# Side-chain swaps in a minibinder against a Flammeovirga HPt domain

The surface this binder covers is mostly helical, with a hydrophobic patch bordered by charged side chains. It belongs to an HPt domain-containing protein from Flammeovirga, and the sequence shown may be just one domain of that protein. The binder has 65 residues and meets the surface with its second and third helices.

Target sequence: MKPNFIKTYLTIPLLKMKIWEEIKTFAQEEYQQLSIIKCFQRDFYDLISEARGGITENNQTLLLQSLHTLKGIAGTIGATRLQFITKEAEGMARIDNAFIDEIEHCGKVSIDALNNHCG

Starting binder: MTVEEIKAELREILRENPGAGQEFLAMRVFAILHESGDPDAEEKAEKALEFIEELAEEARRRRRQ

Predicted structure:
């Protein structure tokens, strides 16, 4: 991991609030917002599990497809830091479970942040 | 719009966007119901969200075959 990556990564906000606020214009009730986050969370953990499986089975195609999809759903919900780290992972020659652990942590804190912006 | 019509719409959205996540589909459900002003929106949303999970399970099974 490059030193410039770490500095840039930590300066990126967890959420792009413009995106989340736009979602709330049509999901105005708290239960609707929580439902969207729950759906994202299910996909997030499924994709993390698939990515780890890709590493374990030496299946580069599955690993990259999982990361690509994860980048997409992160962008859709406004999890901009998570989107950044998954984009960086897509470009890496080798990805190990330690890097997946960092992606997983980022996703967990992003989900917590989304839950704190409901209502 | 009936629950069955919402389900059909979700299948069409997923066909047009094969990589769409559950959150995107949920957003479409709420956008559809928001614009319609449906008095039964909460009940229909609950059923649509259950269907979204079924679609996700179906997609997972296909990827593992």
């Amino acid at each position: 991991m490059k030193p410039n990556f770490i500095k840039t990564y930590l300066t990126i906000p967890l959420l792009k609030m413009k995106i989340w606020e736009e979602i709330k214009t049509f999901a105005q009730e708290e239960y609707q917002q929580l439902s969207i986050i729950k759906c994202f969370q299910r996909d997030f953990y499924d994709l993390i599990s698939e990515a780890r499986g890709g590493i374990t089975e030496n299946n580069q195609t599955l690993l990259l497809q999982s990361l690509h999809t994860l980048k997409g759903i992160a962008g859709t919900i406004g999890a901009t830091r998570l989107q950044f780290i998954t984009k960086e992972a897509e470009g890496m020659a080798r990805i190990d479970n330690a890097f997946i652990d960092e992606i997983e942590h980022c996703g967990k804190v992003s989900i917590d942040a989304l839950n704190n912006h409901c209502g | 719009m009936t629950v069955e019509e919402i389900k059909a719409e979700l299948r069409e959205i997923l066909r047009e966007n094969p990589g769409a996540g559950q959150e995107f589909l949920a957003m479409r459900v709420f956008a559809i119901l928001h614009e319609s002003g449906d008095p039964d929106a909460e009940e229909k949303a609950e059923k649509a969200l259950e269907f979204i999970e079924e679609l996700a399970e179906e997609a997972r099974r296909r990827r593992r075959q």

Every structure and effect described here comes from computer prediction, not experiment. Each trial alters the best design so far, initially the starting binder, and is compared with it. Swaps always refer to binder residues.

## Trial 1: Arg63→Ile

Arg63, in the binder's third helix, forms a salt bridge with target Glu50. Predicted binding after Arg63→Ile is far worse than that of the starting design, and the swap is dropped. The variant has no reliable placement on the target. Isoleucine lacks the charge, and its β-branched shape is less suited to a helix, but the cause remains unclear.

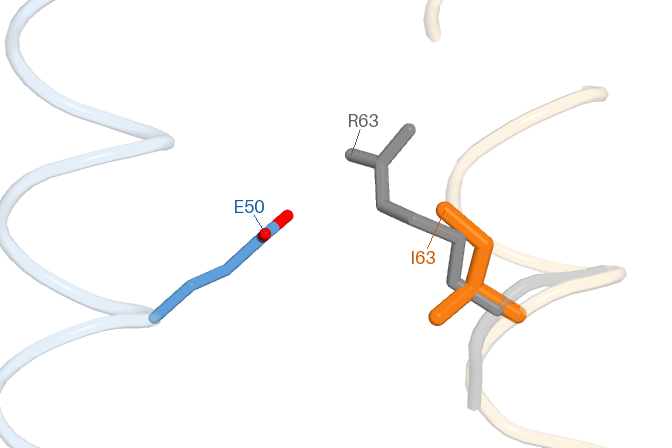
Arg63→Ile overlaid on the earlier pose near target Glu50, with the old side chain gray, the new one orange and target residues blue. Throughout, dashed lines are the polar contacts of just the one model drawn; only those that persist from model to model count as bonds in the text.

## Trial 2: Glu23→Arg

Glu23, in the second helix, lies against target Phe40, Ile73 and Thr76, close to the like charge of Asp43. The binder with Glu23→Arg is expected to bind less avidly, so it is set aside. Arginine reaches target Ile36, Cys39, Phe40 and Ile77 and hydrogen-bonds to Thr76, while the backbone bonds to Asp43. However, binder Gln22 loses a hydrogen bond to that aspartate. A long, charged side chain probably fits this hydrophobic patch poorly.

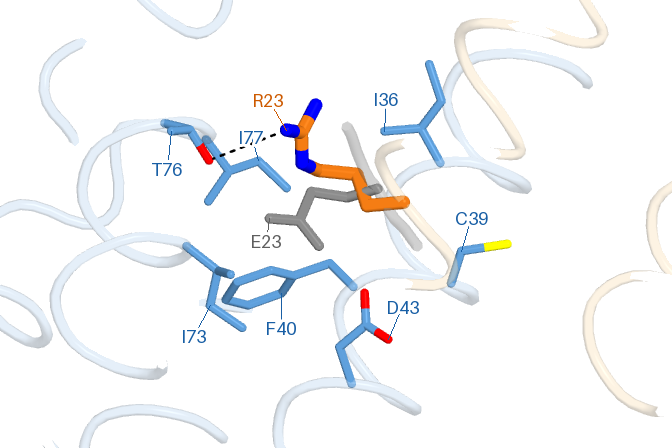
Glu23→Arg among target Ile36, Cys39, Phe40, Asp43 and Thr76.

## Trial 3: Met27→Leu + Ala31→Asp

In the second helix, Met27 spans target Ile23, Phe26, Ile36 and Thr76, while Ala31 rests on Phe26. Our model suggests that the pair greatly hinders recognition, and neither swap is kept. Leucine retains methionine's contacts except Thr76, and aspartate still meets Phe26. Shorter reach or a negative charge against an aromatic ring could be responsible.

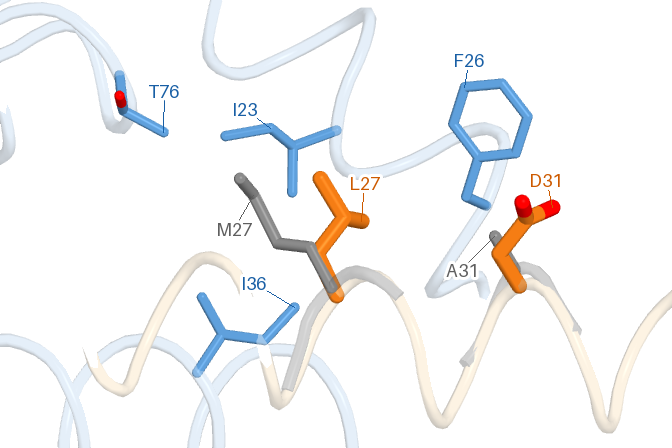
Met27→Leu + Ala31→Asp with target Ile23, Phe26, Ile36 and Thr76.

## Trial 4: Glu23→Asp + Arg60→Glu

Glu23 sits by target Phe40 and Asp43, and Arg60, in the third helix, forms a salt bridge with target Asp46. With both swaps, predicted binding deteriorates sharply, and the pair is discarded. No dependable complex emerges. Both positions now offer an acid to an acidic neighbor, so repulsion is plausible, though their shares cannot be separated.

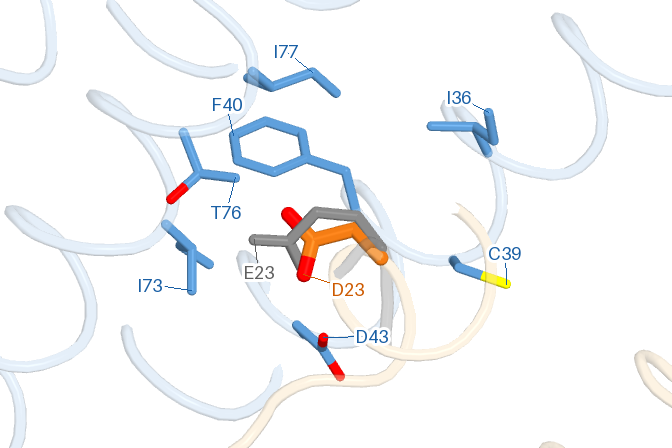
Glu23→Asp with target Phe40, Asp43, Ile73 and nearby residues.

## Trial 5: Gln22→Glu

Gln22, in the second helix, touches target Cys39 and hydrogen-bonds to Asp43 through both side chain and backbone. The model suggests that Gln22→Glu leaves affinity far lower than before, so glutamine stays. The binder's position becomes uncertain. Glutamate has nearly the same shape but trades a hydrogen-bond donor for a negative charge, which likely repels Asp43.

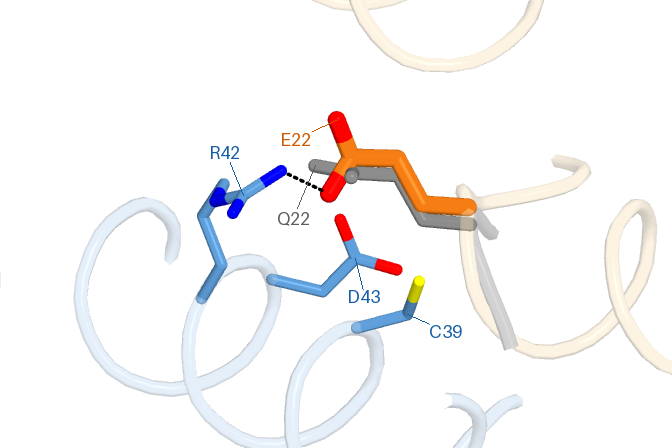
Gln22→Glu beside target Cys39, Arg42 and Asp43.

## Trial 6: Glu23→Ile

Glu23 holds a carboxylate among target Phe40, Ile73 and Thr76, near Asp43. Predicted binding after Glu23→Ile is far better, and this variant becomes the best design so far. Isoleucine nestles against target Ile36, Phe40, Ile73 and Ile77, and its backbone hydrogen-bonds to Asp43, although binder Ala26 loses contact with Ile36. Removing a charge from hydrophobic surroundings, along with its repulsion from Asp43, probably explains the gain.

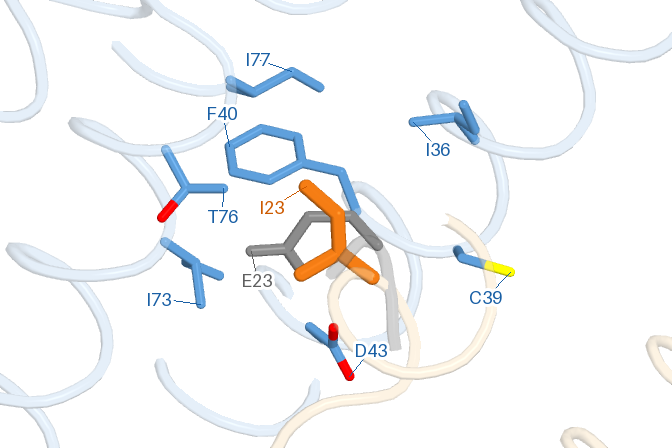
Glu23→Ile among target Ile36, Phe40, Asp43, Ile73 and Ile77.

## Trial 7: Gln22→Ile + Phe30→His

Gln22 now touches target Cys39, Arg42 and Asp43, and Phe30, further along the same helix, covers Gln32, Ser35 and Ile36. The binder with both swaps is expected to bind far less avidly and is not retained. It finds no convincing pose. Isoleucine gives up a polar side chain beside charged residues and histidine is less hydrophobic than phenylalanine, so either could matter.

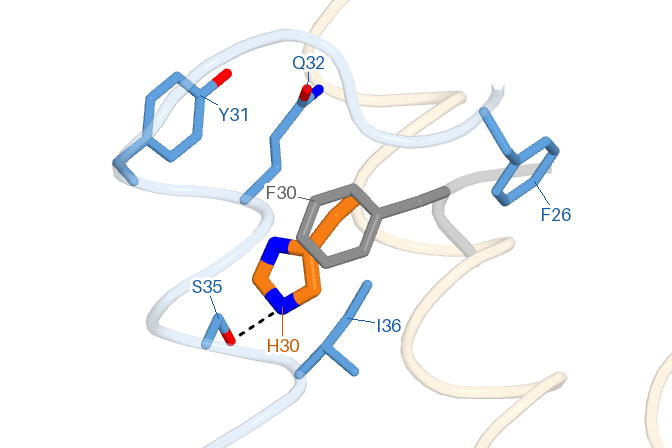
Phe30→His near target Gln32, Ser35 and Ile36.

## Trial 8: Ala26→Thr

Ala26, in the second helix, rests against target Cys39. Our model suggests that Ala26→Thr strongly hinders recognition, so alanine remains. Threonine touches both Ile36 and Cys39 on the target, while binder Gln22 loses contact with Arg42. An added contact need not help: the space here may be too tight for anything much larger than a methyl group.

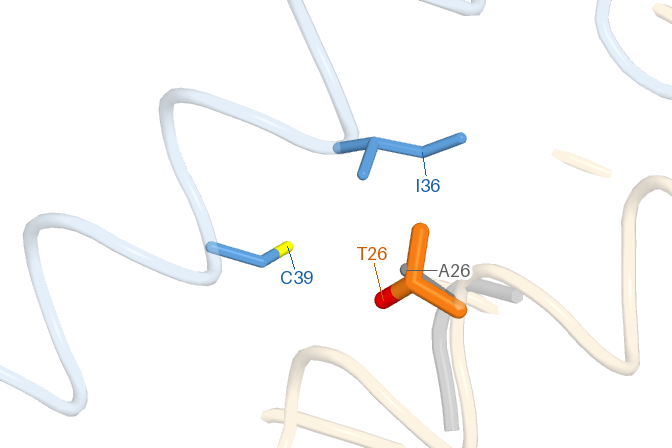
Ala26→Thr against target Ile36 and Cys39.

## Trial 9: Ile23→Ala

Binder Ile23 contacts target Ile36, Phe40, Ile73 and Ile77. With Ile23→Ala, predicted binding improves, giving a new best design so far. Alanine touches only target Cys39 and Phe40, but its neighbors adjust: binder Met27 reaches Ile77, and Ala26 shifts from Cys39 to Ile36. A small, uncharged side chain may let the whole helix settle more comfortably.

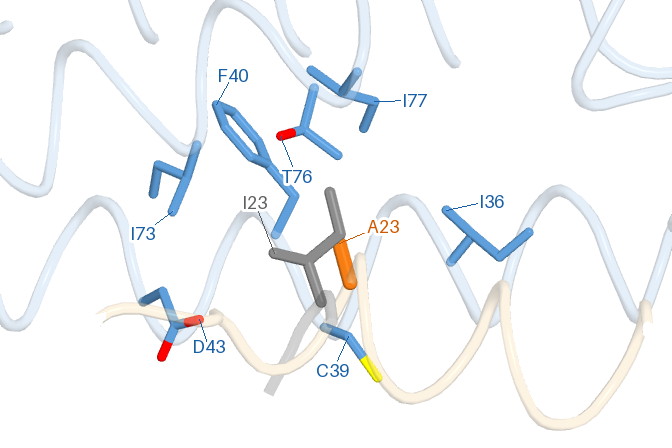
Ile23→Ala with target Ile36, Cys39, Phe40 and Ile77.

## Trial 10: Gly21→Ala + Ala26→Met

Gly21, in the loop before the second helix, grazes target Asp43 and Ile73, and Ala26 leans on Ile36. The model suggests that these swaps leave affinity far lower, and both are abandoned. The complex cannot be placed reliably. Each adds bulk close to the target, so crowding at either site is possible.

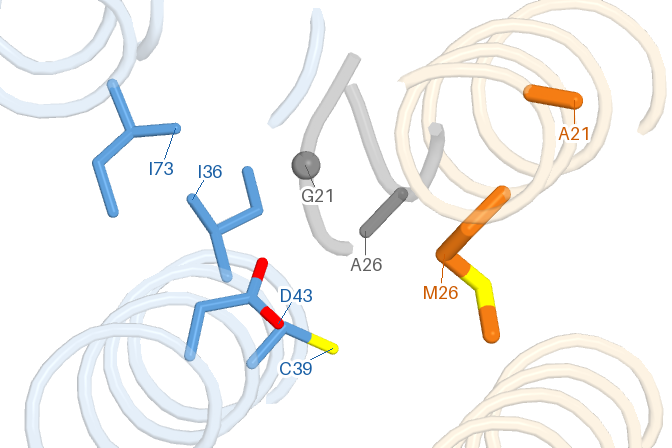
Gly21→Ala + Ala26→Met overlaid on the earlier pose, with target Ile36, Cys39, Asp43 and Ile73.

## Trial 11: Phe30→Met + Arg60→Ala

Phe30 covers target Ala27, Gln32, Ser35 and Ile36, and Arg60 pairs with Asp46. Predicted binding after these swaps is on par with that of the best design so far, which stays. Methionine keeps the ring's contacts except Ser35, binder Ala26 regains Cys39, and Ala60 has no lasting target contact. The salt bridge looks dispensable, unless the other swap offsets its loss.

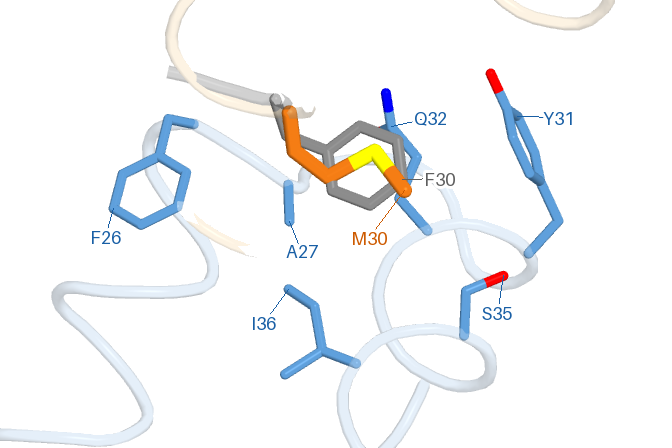
Phe30→Met near target Ala27, Gln32, Ser35 and Ile36.

## Trial 12: Gly21→Phe

Gly21 only brushes target Asp43 and Ile73. The binder with Gly21→Phe is expected to bind far less avidly, so glycine is kept. No trustworthy pose results. The ring may have no room, or the loop may need a backbone shape that glycine adopts most easily.

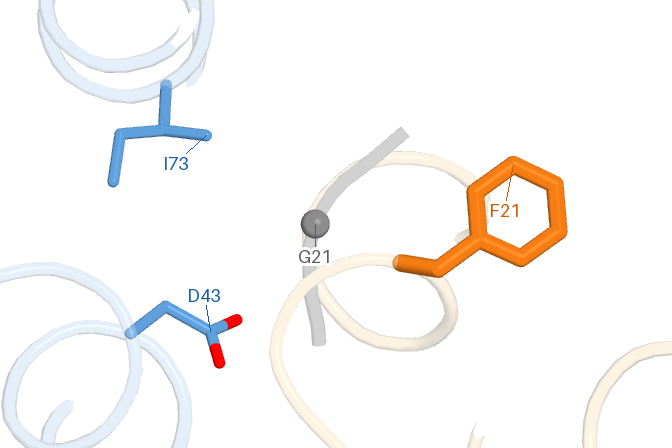
Gly21→Phe beside target Asp43 and Ile73.

## Trial 13: Arg60→Thr

Arg60 supplies the salt bridge to target Asp46. Our model suggests that Arg60→Thr has little effect on recognition, and the swap is not adopted. Threonine makes no persistent target contact. This single swap indicates that the bridge adds little, perhaps because water competes well for both charges.

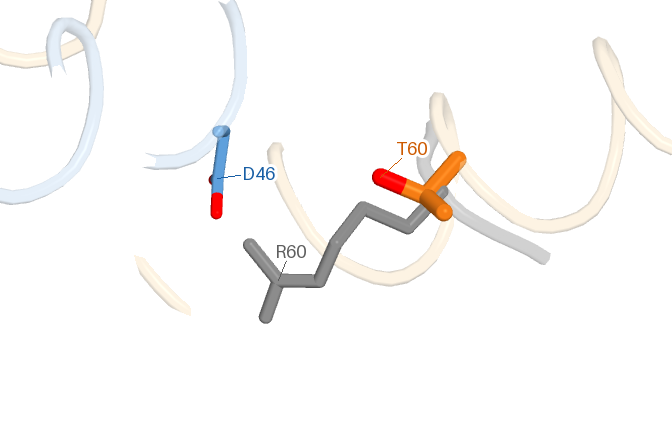
Arg60→Thr near target Asp46.

## Trial 14: Ala31→Gln

Ala31 rests on target Phe26. With Ala31→Gln, predicted binding is essentially unchanged, and the best design so far stands. Glutamine touches the same ring and finds no new partner. The position seems to have room for a longer neutral side chain without rewarding it.

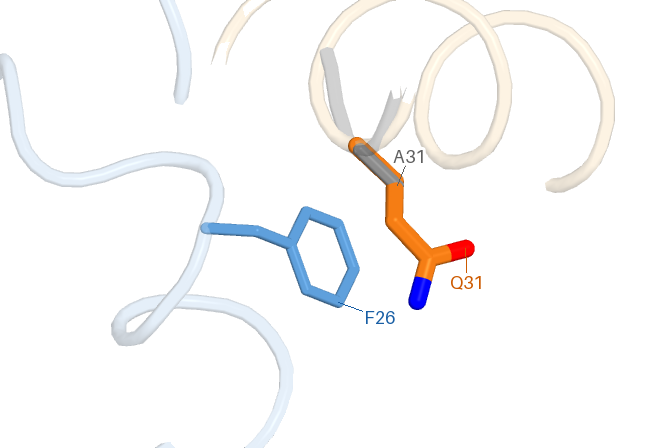
Ala31→Gln against target Phe26.

## Trial 15: Phe30→Trp + Arg63→Met

Phe30 lies over target Ala27, Gln32, Ser35 and Ile36, while Arg63 pairs with Glu50. The model suggests that the swaps leave affinity about where it was, so neither is carried forward. Tryptophan adds contact with target Tyr31 and a hydrogen bond to Ser35, and methionine lies against Glu50. Binder His34 also bonds to the backbone of target Thr25. These additions may be minor, or may balance the lost salt bridge.

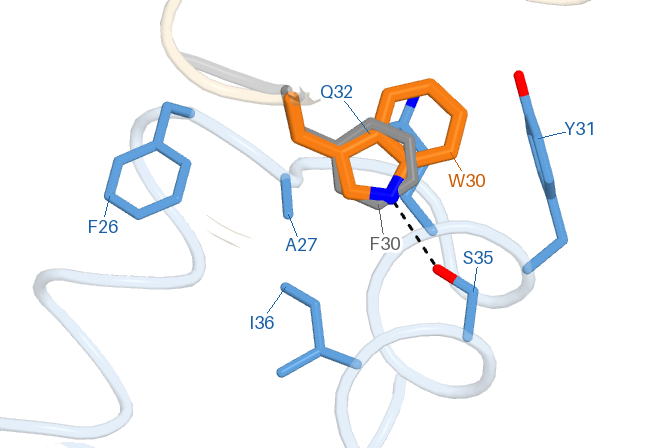
Phe30→Trp among target Ala27, Tyr31, Gln32, Ser35 and Ile36.

## Trial 16: His34→Leu

His34, late in the second helix, touches target Phe26. Predicted binding after His34→Leu roughly matches that of the best design so far, which is retained. Leucine keeps Phe26 and adds target Gln28, while binder Ala23 loses Cys39 and Ala26 loses Ile36. Either side chain apparently covers the ring adequately.

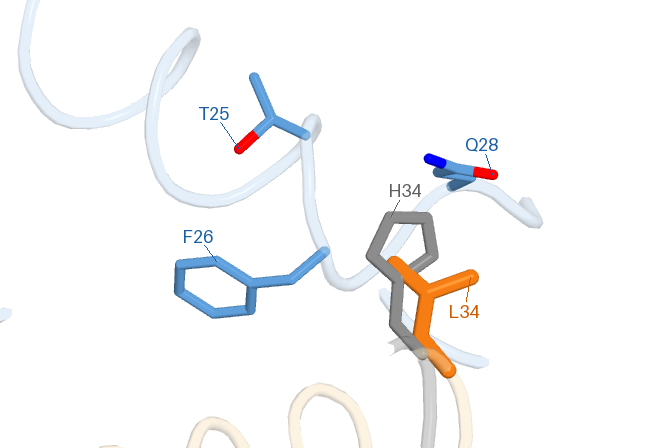
His34→Leu with target Thr25, Phe26 and Gln28.

## Trial 17: Arg63→Leu

Arg63 pairs with target Glu50. The binder with Arg63→Leu is expected to bind about as avidly, and arginine stays. Leucine scarcely reaches Glu50, so this bridge also appears optional. Lost charge alone therefore seems unlikely to explain the isoleucine result. Leucine and methionine suit helices better, though they were also tried in a later design.

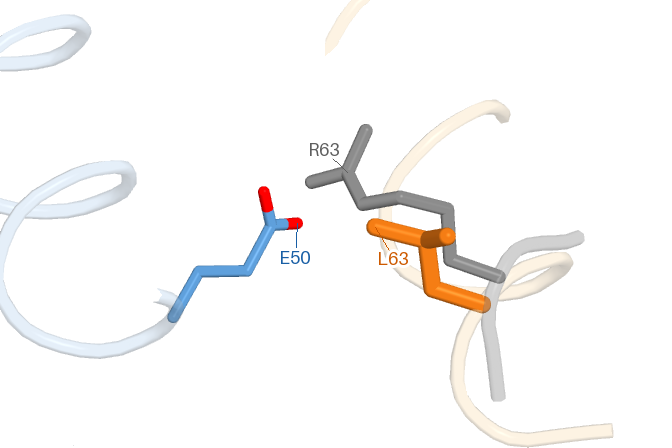
Arg63→Leu near target Glu50.

## Trial 18: Ala56→Gly + Arg60→Lys

Ala56, in the third helix, has no regular target contact, and Arg60 pairs with target Asp46. Our model suggests that the two swaps enhance recognition, making this the best design so far. Lysine keeps the salt bridge and also lies against Asp46, while glycine has no steady partner. Binder Leu49 now meets target Ser35, although binder Glu57 approaches the like charge of Asp46. The helix may have shifted into a better fit, but neither swap can be credited alone.

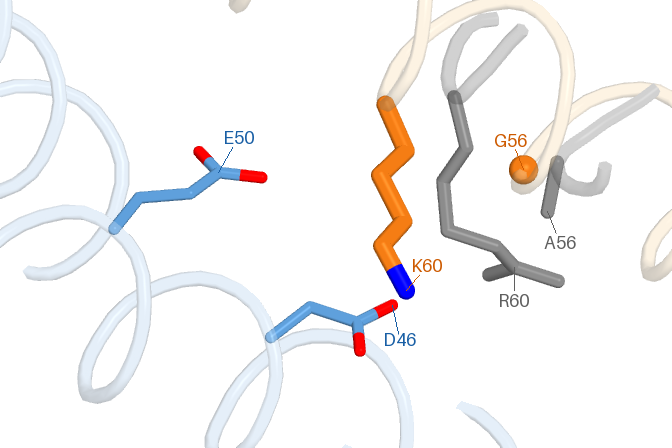
Ala56→Gly + Arg60→Lys with target Asp46 and Glu50.

## Trial 19: Gly21→Val + Arg63→Asn

Gly21 skims target Asp43 and Ile73, while Arg63 now lies along Leu47 and Glu50 and keeps its salt bridge. With these swaps, predicted binding deteriorates steeply, and both are rejected. The binder has no well-defined placement. The earlier phenylalanine result casts suspicion on replacing Gly21, but asparagine, a poor helix former, may contribute too.

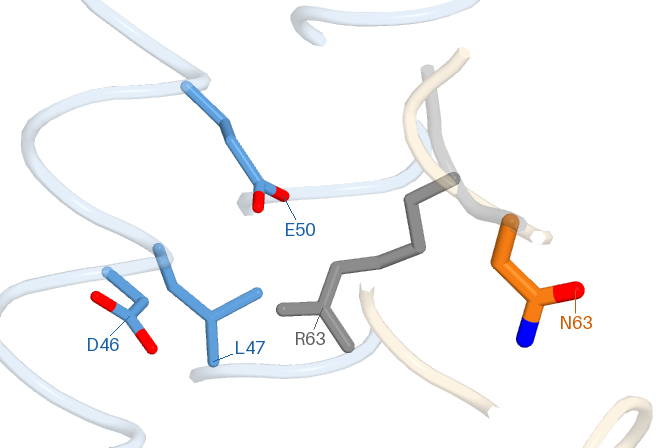
Arg63→Asn overlaid on the earlier pose, with target Asp46, Leu47 and Glu50.

## The resulting design

The overall best design comes from trial 18 and differs from the start by Glu23→Ala + Ala56→Gly + Arg60→Lys. Its interface is modeled with confidence, and its predicted binding is far better than that of the starting binder.

Final binder: MTVEEIKAELREILRENPGAGQAFLAMRVFAILHESGDPDAEEKAEKALEFIEELGEEAKRRRRQ

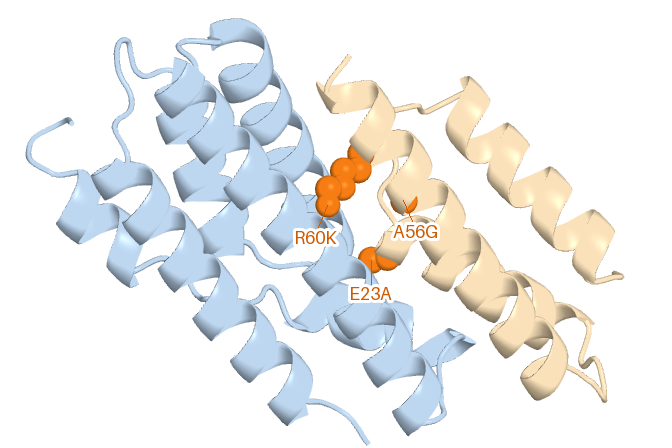
The whole final complex, with the target pale blue, the binder pale orange and side chains that differ from the start as orange spheres.

## What this target wants from a binder

The predictions favor a close-fitting second helix over the target's hydrophobic patch. Binder position 23, facing target Cys39 and Phe40, does best uncharged and nonpolar, with alanine ahead of isoleucine. Neutral Gln22 supplies hydrogen bonds to target Arg42 and Asp43. Gly21 and Ala26 are best left small, since every variant enlarging either fares much worse. Met27 spans target Ile23, Phe26, Ile36, Thr76 and Ile77 and is worth keeping, although it was never swapped alone.

Farther along, the predictions allow more freedom. Position 30 accepts phenylalanine and, in paired swaps, methionine or tryptophan. Position 31 tolerates glutamine, and position 34 leucine. On the third helix, the salt bridges to target Asp46 and Glu50 each appear dispensable, though Lys60 together with Gly56 is preferred.

The predictions argue against acidic side chains beside target Asp43, either charge at binder position 23, extra bulk at 21 or 26, and isoleucine at 63. With less certainty, because the evidence comes from paired swaps, they also discourage acids facing target Phe26 or Asp46.